# Substitutions in an antibody Fv designed against a Microbacterium monooxygenase

The target is an antibiotic biosynthesis monooxygenase from an unclassified Microbacterium.

Target sequence: MTPLSLTVGATVIWVQLRVRPAEEARFRAAAATLAERSLAEEVGCLQYDVVSLDEASCRYSIYEVYADEAALAAHRAAPHYAEWEAMAPSFFEEGGASIRIGVRMVPPSV

Starting Fv, numbered sequentially along each chain: VH: QVQLVQSGAEVKKPGASVKVSCKASGYTFTDFDMNWVRQAPGQGLEWMGLIIPFSGKTNYAQKLQGRVTMTTDTSTSTAYMELRSLRSDDTAVYYCARLDHIIYSLYWGQGTLVTVSS VL: DIQMTQSPSSLSASVGDRVTITCKASQNVYIRLGWYQQKPGKAPKRLIYSAKYLSSGVPSRFSGSGSGTEFTLTISNLQPEDFATYYCQQSSSTPITFGQGTKLEIK

Co-folded model of the target and the binder:
């Protein structure tokens, strides 16, 4: 089990999304691929949760944890991120996606 | 709809300070970075820095370090940029611009002309 | 810092022409690029986001393409109201940087 001591001061990304209904199936497939490859291929990606908030309104949240800012930078330079990035603008209208960035203060219990 | 409404034009003397406001509406203020960009007469666009309203963290252009302060008041959804020790070459239109990190897009305020003259 | 270089710095064209403006980044910016139109005395107006997506209300005669380090803005069927200065802008890293601008004059 990876020691969660790496999450002290970890960089946290919290994303809120309104997905176009016509694009929802494509979004779900693309988000799943991004989450899977991020966790499998990035040493510094510690957590990647894609959450459905309201099925009827196509609202989602993504919670991401990176070991530090360098790990976040590596995520944004990764090939699987580039693939996501090429599709992502088609999933949302302007203002349909928002991001907060923070620092994890209390690590999860093991 | 997103709106960024800036304070009015100002005339200042060299050595003074100016504080420009940018009131945001139509979106959740703390969800996006606020950038400040200026444009001297007949010149291109120059990034001055940004503030992250959620945390208050700032990142300033190197040439302006020590002279610029960016702040926010989240209760009024307003960003501020203060430039001190004004010089004649600080004469410019000053813009606030919201950055959307997902679509890589700036949304611009109407601009504030600051004229610095002796 | 990522340097953005536009070419040409100015150009003249006639109504109905097709024009192309290029923007070169000193480093990979992926698709993290926008195109903006600025008319005298006005704030920049977003035309293109994420390299190729047209902003709402922008005529379909505008298009963007490219990724990585080289990007183009194309204006087809040029209209008198397209007289303006055009800027590219990267948001891949801070500082956010702009091309030096391309002034489009209509003959």
């Amino acid at each position: 089990m990876t020691p969660l001591s790496l999450t002290v001061g970890a960089t946290v990304i919290w994303v809120q999304l309104r997905v176009r209904p016509a694009e929802e199936a494509r979004f779900r497939a693309a988000a799943a691929t991004l989450a899977e490859r991020s966790l499998a291929e990035e040493v510094g990606c510690l957590q990647y949760d894609v959450v459905s908030l309201d099925e009827a309104s196509c609202r989602y949240s993504i919670y991401e944890v990176y070991a530090d800012e360098a790990a976040l930078a590596a995520h944004r330079a990764a090939p699987h991120y580039a693939e996501w990035e090429a599709m992502a603008p088609s999933f949302f209208e302007e203002g349909g996606a928002s991001i907060r960035i923070g620092v994890r203060m209390v690590p999860p219990s093991v | 709809q997103v709106q960024l409404v800036q304070s009015g034009a100002e005339v200042k003397k060299p050595g003074a300070s100016v504080k420009v406001s940018c009131k945001a509406s139509g979106y959740t203020f703390t969800d996006f970075d606020m950038n400040w960009v200026r444009q001297a007469p007949g010149q291109g666009l120059e990034w001055m820095g940004l503030i992250i309203p959620f945390s208050g963290k700032t990142n300033y252009a190197q040439k302006l370090q020590g002279r610029v302060t960016m702040t926010t008041d989240t209760s009024t959804s307003t960003a501020y940029m203060e430039l001190r020790s004004l010089r004649s070459d600080d004469t410019a239109v000053y813009y606030c611009a919201r950055l959307d990190h997902i679509i890589y897009s700036l949304y611009w305020g109407q601009g504030t002309l600051v004229t610095v003259s002796s | 810092d990522i340097q953005m270089t536009q070419s040409p710095s100015s150009l003249s064209a006639s109504v109905g022409d097709r024009v192309t403006i290029t923007c070169k980044a000193s480093q990979n910016v992926y698709i993290r690029l926008g195109w903006y139109q600025q008319k005298p005395g006005k704030a920049p107006k977003r035309l293109i986001y994420s390299a190729k997506y047209l902003s709402s209300g922008v005529p379909s005669r505008f298009s963007g393409s490219g990724s990585g380090t080289e990007f183009t803005l194309t204006i087809s069927n040029l209209q008198p109201e397209d007289f303006a200065t055009y800027y590219c802008q990267q948001s891949s890293s801070t500082p956010i940087t702009f091309g030096q601008g391309t002034k489009l004059e209509i003959k």

All structures and binding outcomes here are computed predictions, and none has been tested by experiment.

## VH T30Q

VH T30Q, in CDR-H1, is predicted to be neutral. VH Thr30 hydrogen-bonds to Arg100 on a strand of the target, whereas the longer glutamine only grazes that residue. The bond therefore seems to contribute little, and the starting design remains the parent sequence.

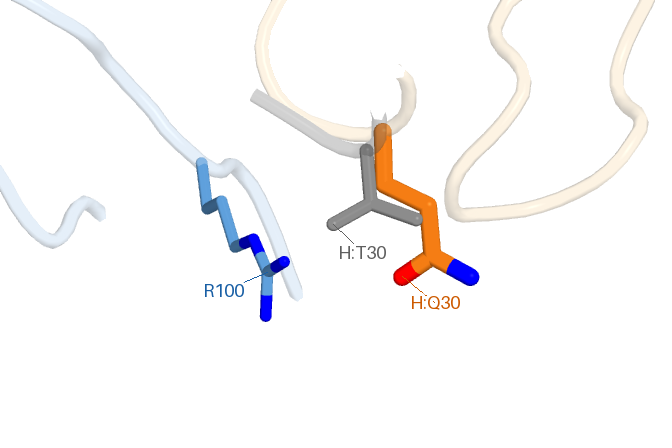
VH T30Q beside target Arg100, with the old side chain in gray, the new one in orange and target residues in blue. Here and below, any dashes link polar atoms that lie close in one sampled model; some don't hold up in repeat predictions, and the text doesn't count them.

## VH D31V

With VH D31V, computed binding goes down sharply. VH Asp31, in CDR-H1, forms a salt bridge with target Arg100 and both packs against and hydrogen-bonds to target Ser98. Valine has neither charge nor a polar group, which probably explains why the variant cannot be placed reliably on the target.

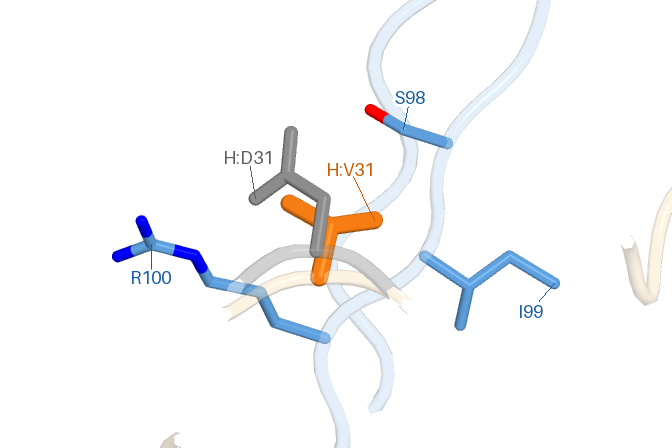
VH D31V laid onto the parent's pose, with target Ser98, Ile99 and Arg100.

## VH D31E

VH D31E is predicted to be deleterious, though less so than valine. Glutamate keeps the negative charge but carries it one methylene farther out, and the model finds no dependable binding mode. Engaging target Ser98 and Arg100 appears to need aspartate's short reach as well as its charge.

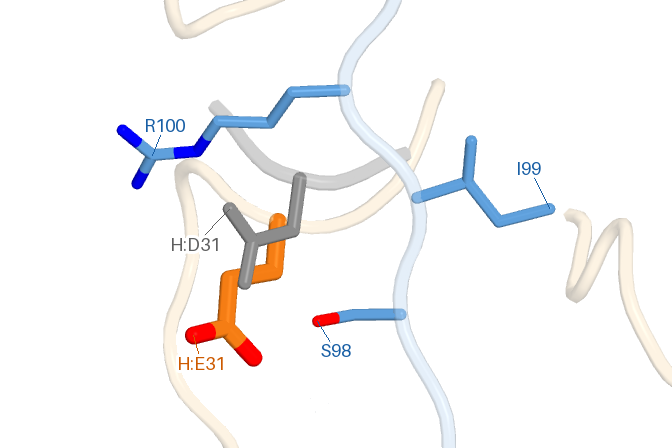
VH D31E with target Ser98, Ile99 and Arg100.

## VL Y30L

Computed binding goes down with VL Y30L, in CDR-L1. VL Tyr30 rests against Ala77 on a target helix, while the leucine variant has no well-defined pose. A flat ring may cover this small side chain better than a shorter, branched group does.

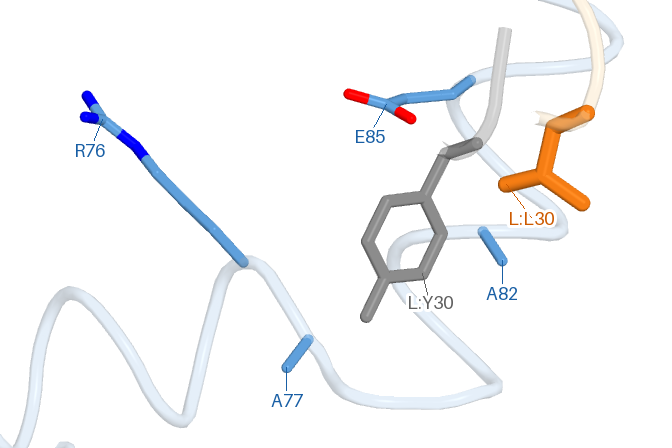
VL Y30L with target Arg76, Ala77, Ala82 and Glu85.

## VH D31S and VH D100P

Together, VH D31S and VH D100P are predicted to be strongly deleterious, and the placement of the Fv becomes uncertain. Serine cannot replace the salt bridge from VH Asp31 to target Arg100. VH Asp100 only brushes target Gly95 and Ala97, but proline could distort CDR-H3. Either substitution may be responsible.

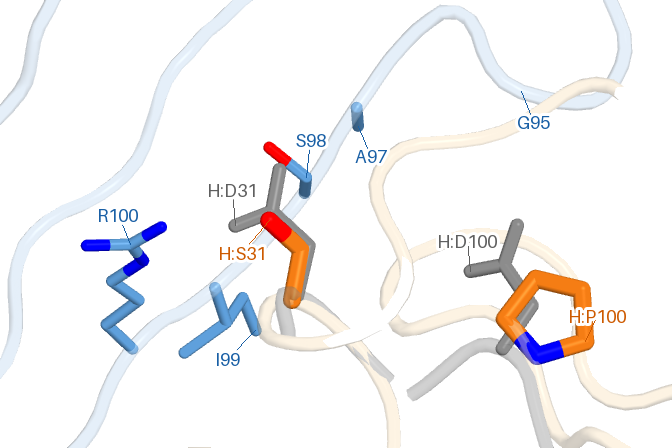
VH D31S and VH D100P laid onto the parent's pose, with target Gly95, Ala97, Ser98, Ile99 and Arg100.

## VH F54Y

With VH F54Y, in CDR-H2, computed binding goes up. The ring still packs against target Arg100, and tyrosine adds a hydrogen bond to the backbone of target Ile101. Elsewhere, VH Phe32 comes into contact with target Gly95, and VH Tyr104 loses its hydrogen bond to target Tyr81.

The gain plausibly comes from a hydroxyl that reaches the strand backbone without sacrificing the aromatic contact. This variant becomes the parent sequence.

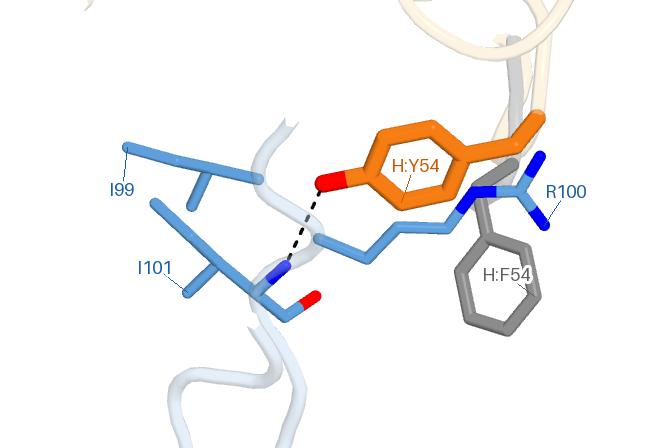
VH F54Y with target Ile99, Arg100 and Ile101.

## VH F32Y and VL Y49P

Combining VH F32Y with VL Y49P sends computed binding far down and leaves no trustworthy pose. VH Phe32, in CDR-H1, lies against Gly95 in a target loop, where an added hydroxyl may not fit. VL Tyr49 has only slight contact with target Pro89, but proline at this framework position could disturb the approach to CDR-L2. The two effects cannot be separated.

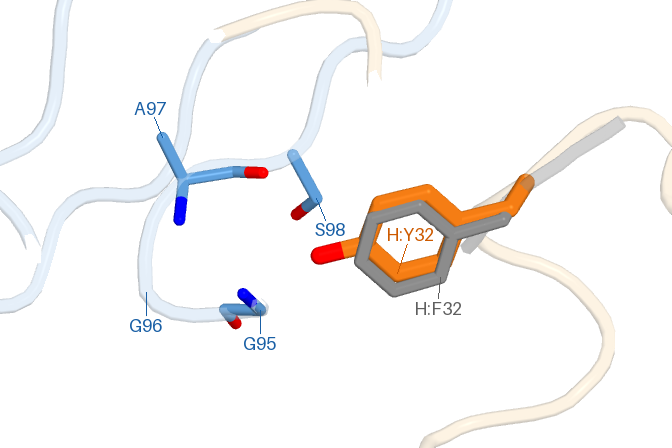
VH F32Y laid onto the parent's pose, with target Gly95, Gly96, Ala97 and Ser98.

## VH F32Y and VH I102P

The pairing of VH F32Y and VH I102P is predicted to be highly deleterious. In the parent sequence, VH Ile102 in CDR-H3 sits against the nonpolar target residues Phe92, Ala97 and Ile99. The variant has no reliable pose, perhaps because proline reshapes the loop. Tyrosine at VH position 32 has now appeared in two unfavorable variants, but each also contains a new proline, so its own effect is unknown.

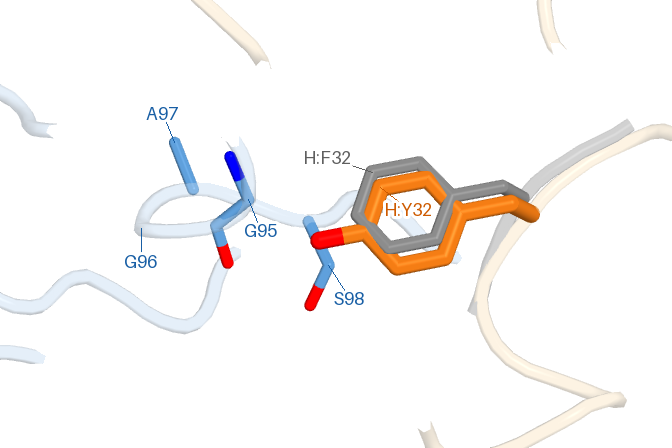
VH F32Y laid onto the parent's pose, with target Gly95, Gly96, Ala97 and Ser98.

## VH Y54R and VL Y53F

Computed binding goes down steeply when VH Y54R is combined with VL Y53F, and the complex cannot be modelled with confidence. Arginine replaces the ring that lies on target Arg100 with a like charge, which may be repelled. In CDR-L2, VL Tyr53 packs against target Pro89 and Ser90 and hydrogen-bonds to the backbone of target Ala86, a bond phenylalanine cannot make. This variant alone does not show which change matters more.

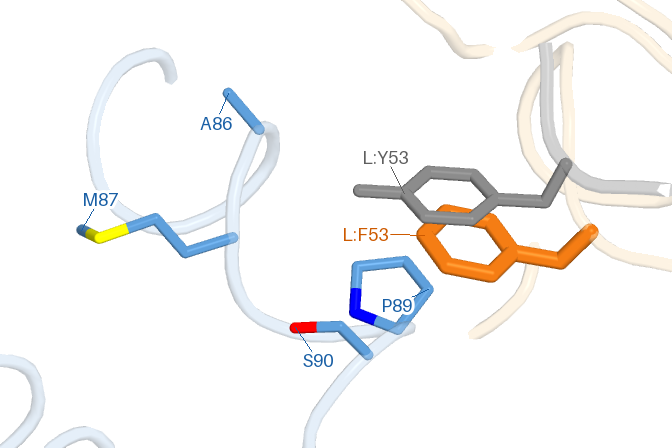
VL Y53F with target Ala86, Met87, Pro89 and Ser90.

## VH Y54E

VH Y54E is predicted to be strongly deleterious. Glutamate does form a salt bridge with target Arg100, but the ring packing and the hydrogen bond to the target Ile101 backbone disappear. VH Tyr104 regains its bond to target Tyr81, while VH Phe32 loses contact with target Gly95. At VH position 54, an aromatic face against the arginine appears to be worth more than a complementary charge.

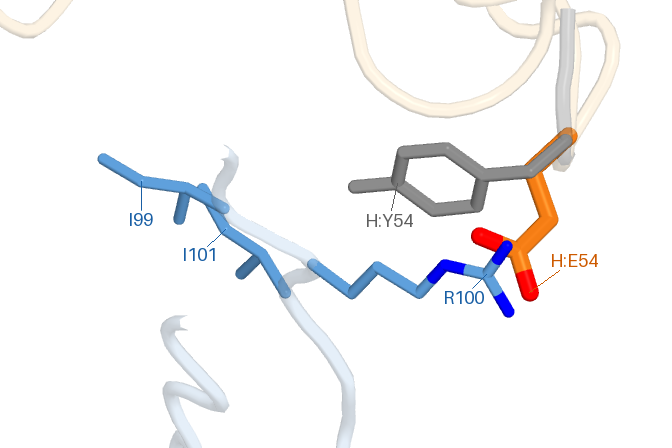
VH Y54E with target Ile99, Arg100 and Ile101.

## VH I102A and VL Y53F

Computed binding goes up with VH I102A and VL Y53F together. VH Ala102 keeps the contact with target Ala97 but not those with Phe92 and Ile99. VL Phe53 still lies against target Pro89 and Ser90, without the hydrogen bond to the target Ala86 backbone.

These losses do not explain the gain, and neither substitution can be credited alone. The tolerance of VL Phe53 here does suggest that VH Y54R was the main liability in the earlier pairing. Both new substitutions enter the parent sequence.

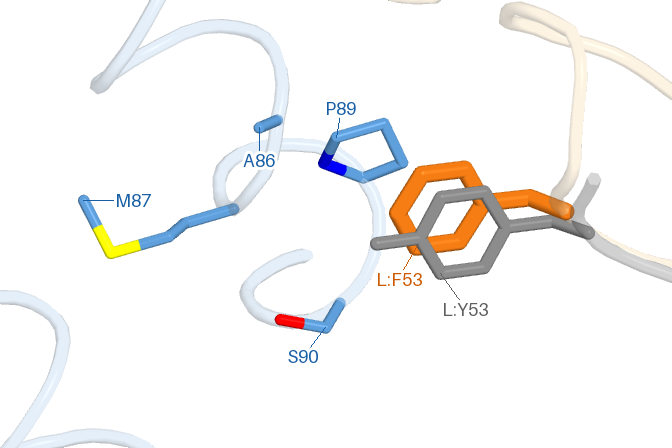
VL Y53F with target Ala86, Met87, Pro89 and Ser90.

## VH H101Y and VL R32K

A variant carrying VH H101Y and VL R32K shows a large drop in computed binding and no settled pose. VH His101, in CDR-H3, makes only marginal contact with target Ile99. VL Arg32, in CDR-L1, is far more engaged: it packs against target Glu85, forms a salt bridge with it and hydrogen-bonds to the backbone of target Arg76. That makes lysine the likelier cause, although the pair cannot establish it.

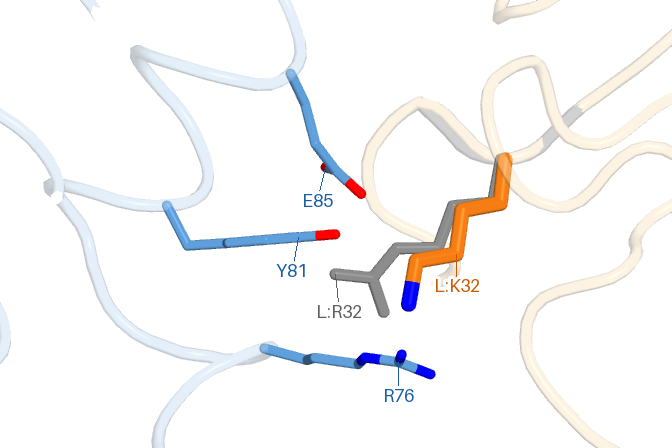
VL R32K laid onto the parent's pose, with target Arg76, Tyr81 and Glu85.

## VH D100E and VL F53G

VH D100E with VL F53G is predicted to be severely deleterious, and the binding mode becomes uncertain. Glycine removes the ring that covers target Pro89 and Ser90, and may also loosen CDR-L2. Glutamate lengthens a CDR-H3 side chain that only skims target Gly95 and Ala97. The lost ring is a plausible cause, but it is not tested separately.

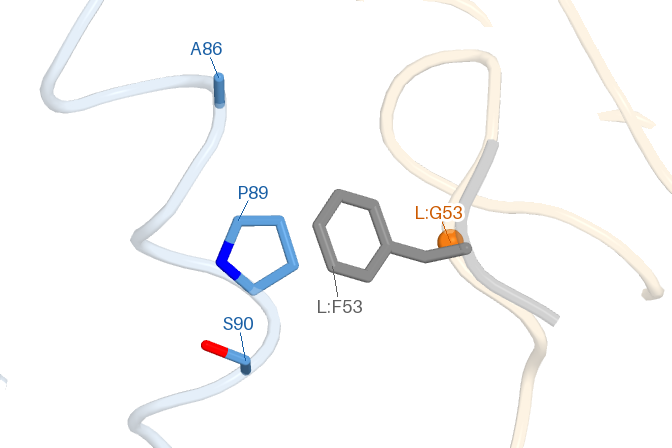
VL F53G with target Ala86, Pro89 and Ser90.

## VL R32K

On its own, VL R32K drives computed binding far down, again without a dependable pose. Lysine keeps the positive charge, but its single amino group probably cannot link target Glu85 and the Arg76 backbone as arginine's broad guanidinium group does. This substitution is enough to account for the drop seen alongside VH H101Y.

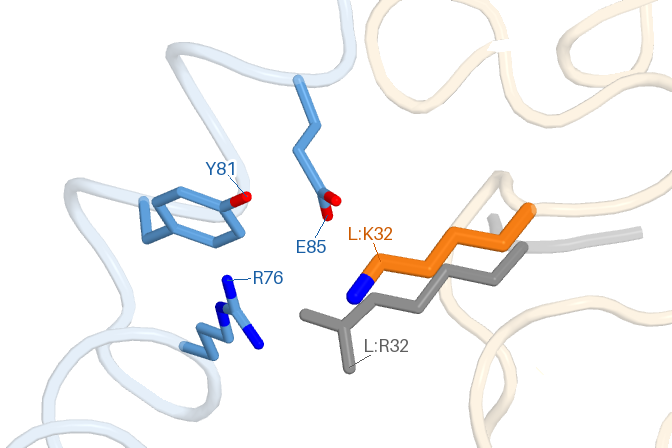
VL R32K with target Arg76, Tyr81 and Glu85.

## VH F32W and VL Y30D

The combination of VH F32W and VL Y30D is predicted to be strongly deleterious and yields no convincing placement. Tryptophan may be too bulky where VH Phe32 meets target Gly95. Aspartate puts a charge in place of the ring on target Ala77. The result fits the earlier decline with VL Y30L, though either substitution could contribute.

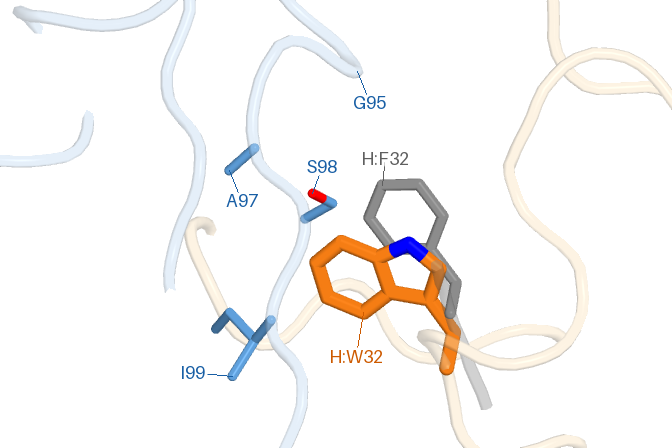
VH F32W with target Gly95, Ala97, Ser98 and Ile99.

## VH H101Y and VL I31V

VH H101Y together with VL I31V is predicted to be beneficial. Where histidine only grazed target Ile99, VH Tyr101 packs against target Arg76. In CDR-L1, the smaller VL Val31 retains isoleucine's contact with target Glu85. The new contact between ring and arginine is an attractive explanation, but no variant isolates it. Both substitutions are carried into the parent sequence.

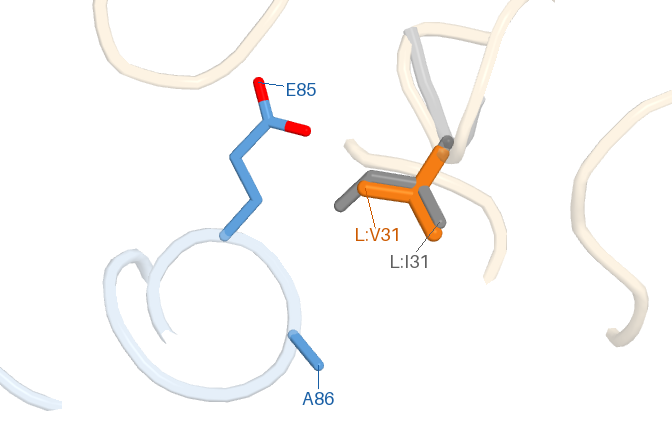
VL I31V with target Glu85 and Ala86.

## VL R32K and VL S56T

With VL R32K and VL S56T, computed binding goes down sharply and the pose is unresolved. VL Ser56, in CDR-L2, has no persistent contact with the target. The decline most likely reflects the loss of arginine's bonds to target Glu85 and the Arg76 backbone, so it says little about threonine.

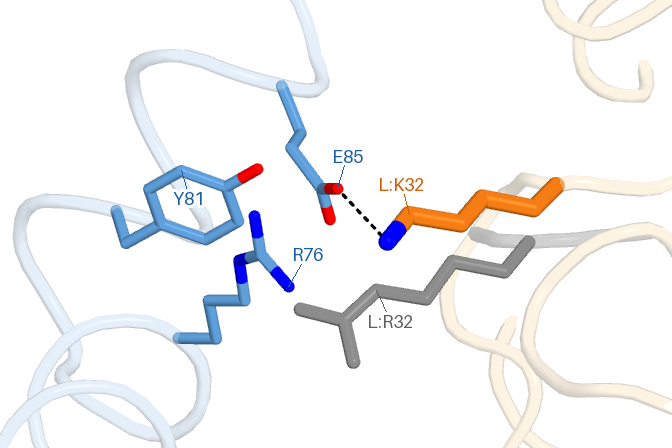
VL R32K with target Arg76, Tyr81 and Glu85.

## VH K57S and VL R32K

Pairing VH K57S with VL R32K is predicted to be highly deleterious, with no reliable model of the complex. VH Lys57, in CDR-H2, does not consistently touch the target. The loss of VL Arg32 from target Glu85 and Arg76 is again the probable cause, and the parent sequence is kept.

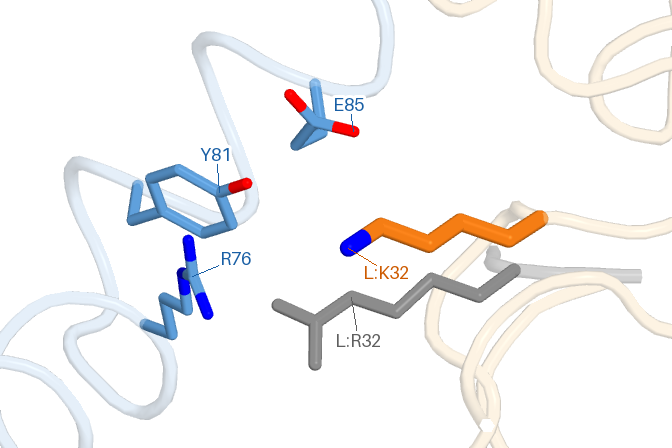
VL R32K with target Arg76, Tyr81 and Glu85.

## Final design

The best design overall carries VH F54Y, H101Y and I102A with VL I31V and Y53F. Its computed binding is far above that of the starting Fv, although confidence in the predicted interface is only moderate.

Final sequence: VH: QVQLVQSGAEVKKPGASVKVSCKASGYTFTDFDMNWVRQAPGQGLEWMGLIIPYSGKTNYAQKLQGRVTMTTDTSTSTAYMELRSLRSDDTAVYYCARLDYAIYSLYWGQGTLVTVSS VL: DIQMTQSPSSLSASVGDRVTITCKASQNVYVRLGWYQQKPGKAPKRLIYSAKFLSSGVPSRFSGSGSGTEFTLTISNLQPEDFATYYCQQSSSTPITFGQGTKLEIK

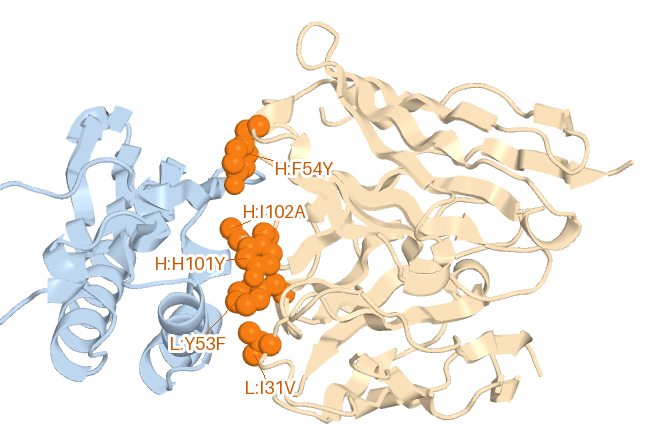
The whole final complex, with the target in pale blue, the Fv in pale orange and side chains that differ from the start as orange spheres.

## What the predictions favor against this target

On the target's strands, the predictions favor meeting Arg100 with both a short acid and a ring. VH Asp31 supplies the salt bridge, and VH Tyr54 packs on the arginine while bonding to the target Ile101 backbone. Nearby, VH position 30 accepts threonine or glutamine. VH Ala102 is large enough to touch target Ala97 and, in the final model, Ile99.

On the helices, the predictions favor arginine specifically at VL position 32, linking target Glu85 to the Arg76 backbone. VL Val31 and VH Tyr104 also contact Glu85. Aromatic side chains appear to suit the surrounding surface: VL Tyr30 on target Ala77, VH Tyr101 on target Arg76, and VL Phe53 on target Pro89 and Ser90, where a hydroxyl seems unnecessary. In the target's loop, Gly95 contacts VH Phe32 and Glu94 pairs with VL Arg46, though the latter is never varied.

The clearest things to avoid are lysine at VL position 32, valine or glutamate at VH position 31, glutamate at VH position 54 and leucine at VL position 30. New prolines, larger rings at VH position 32, arginine at VH position 54 and glycine at VL position 53 also look unfavorable, but appear only in paired substitutions.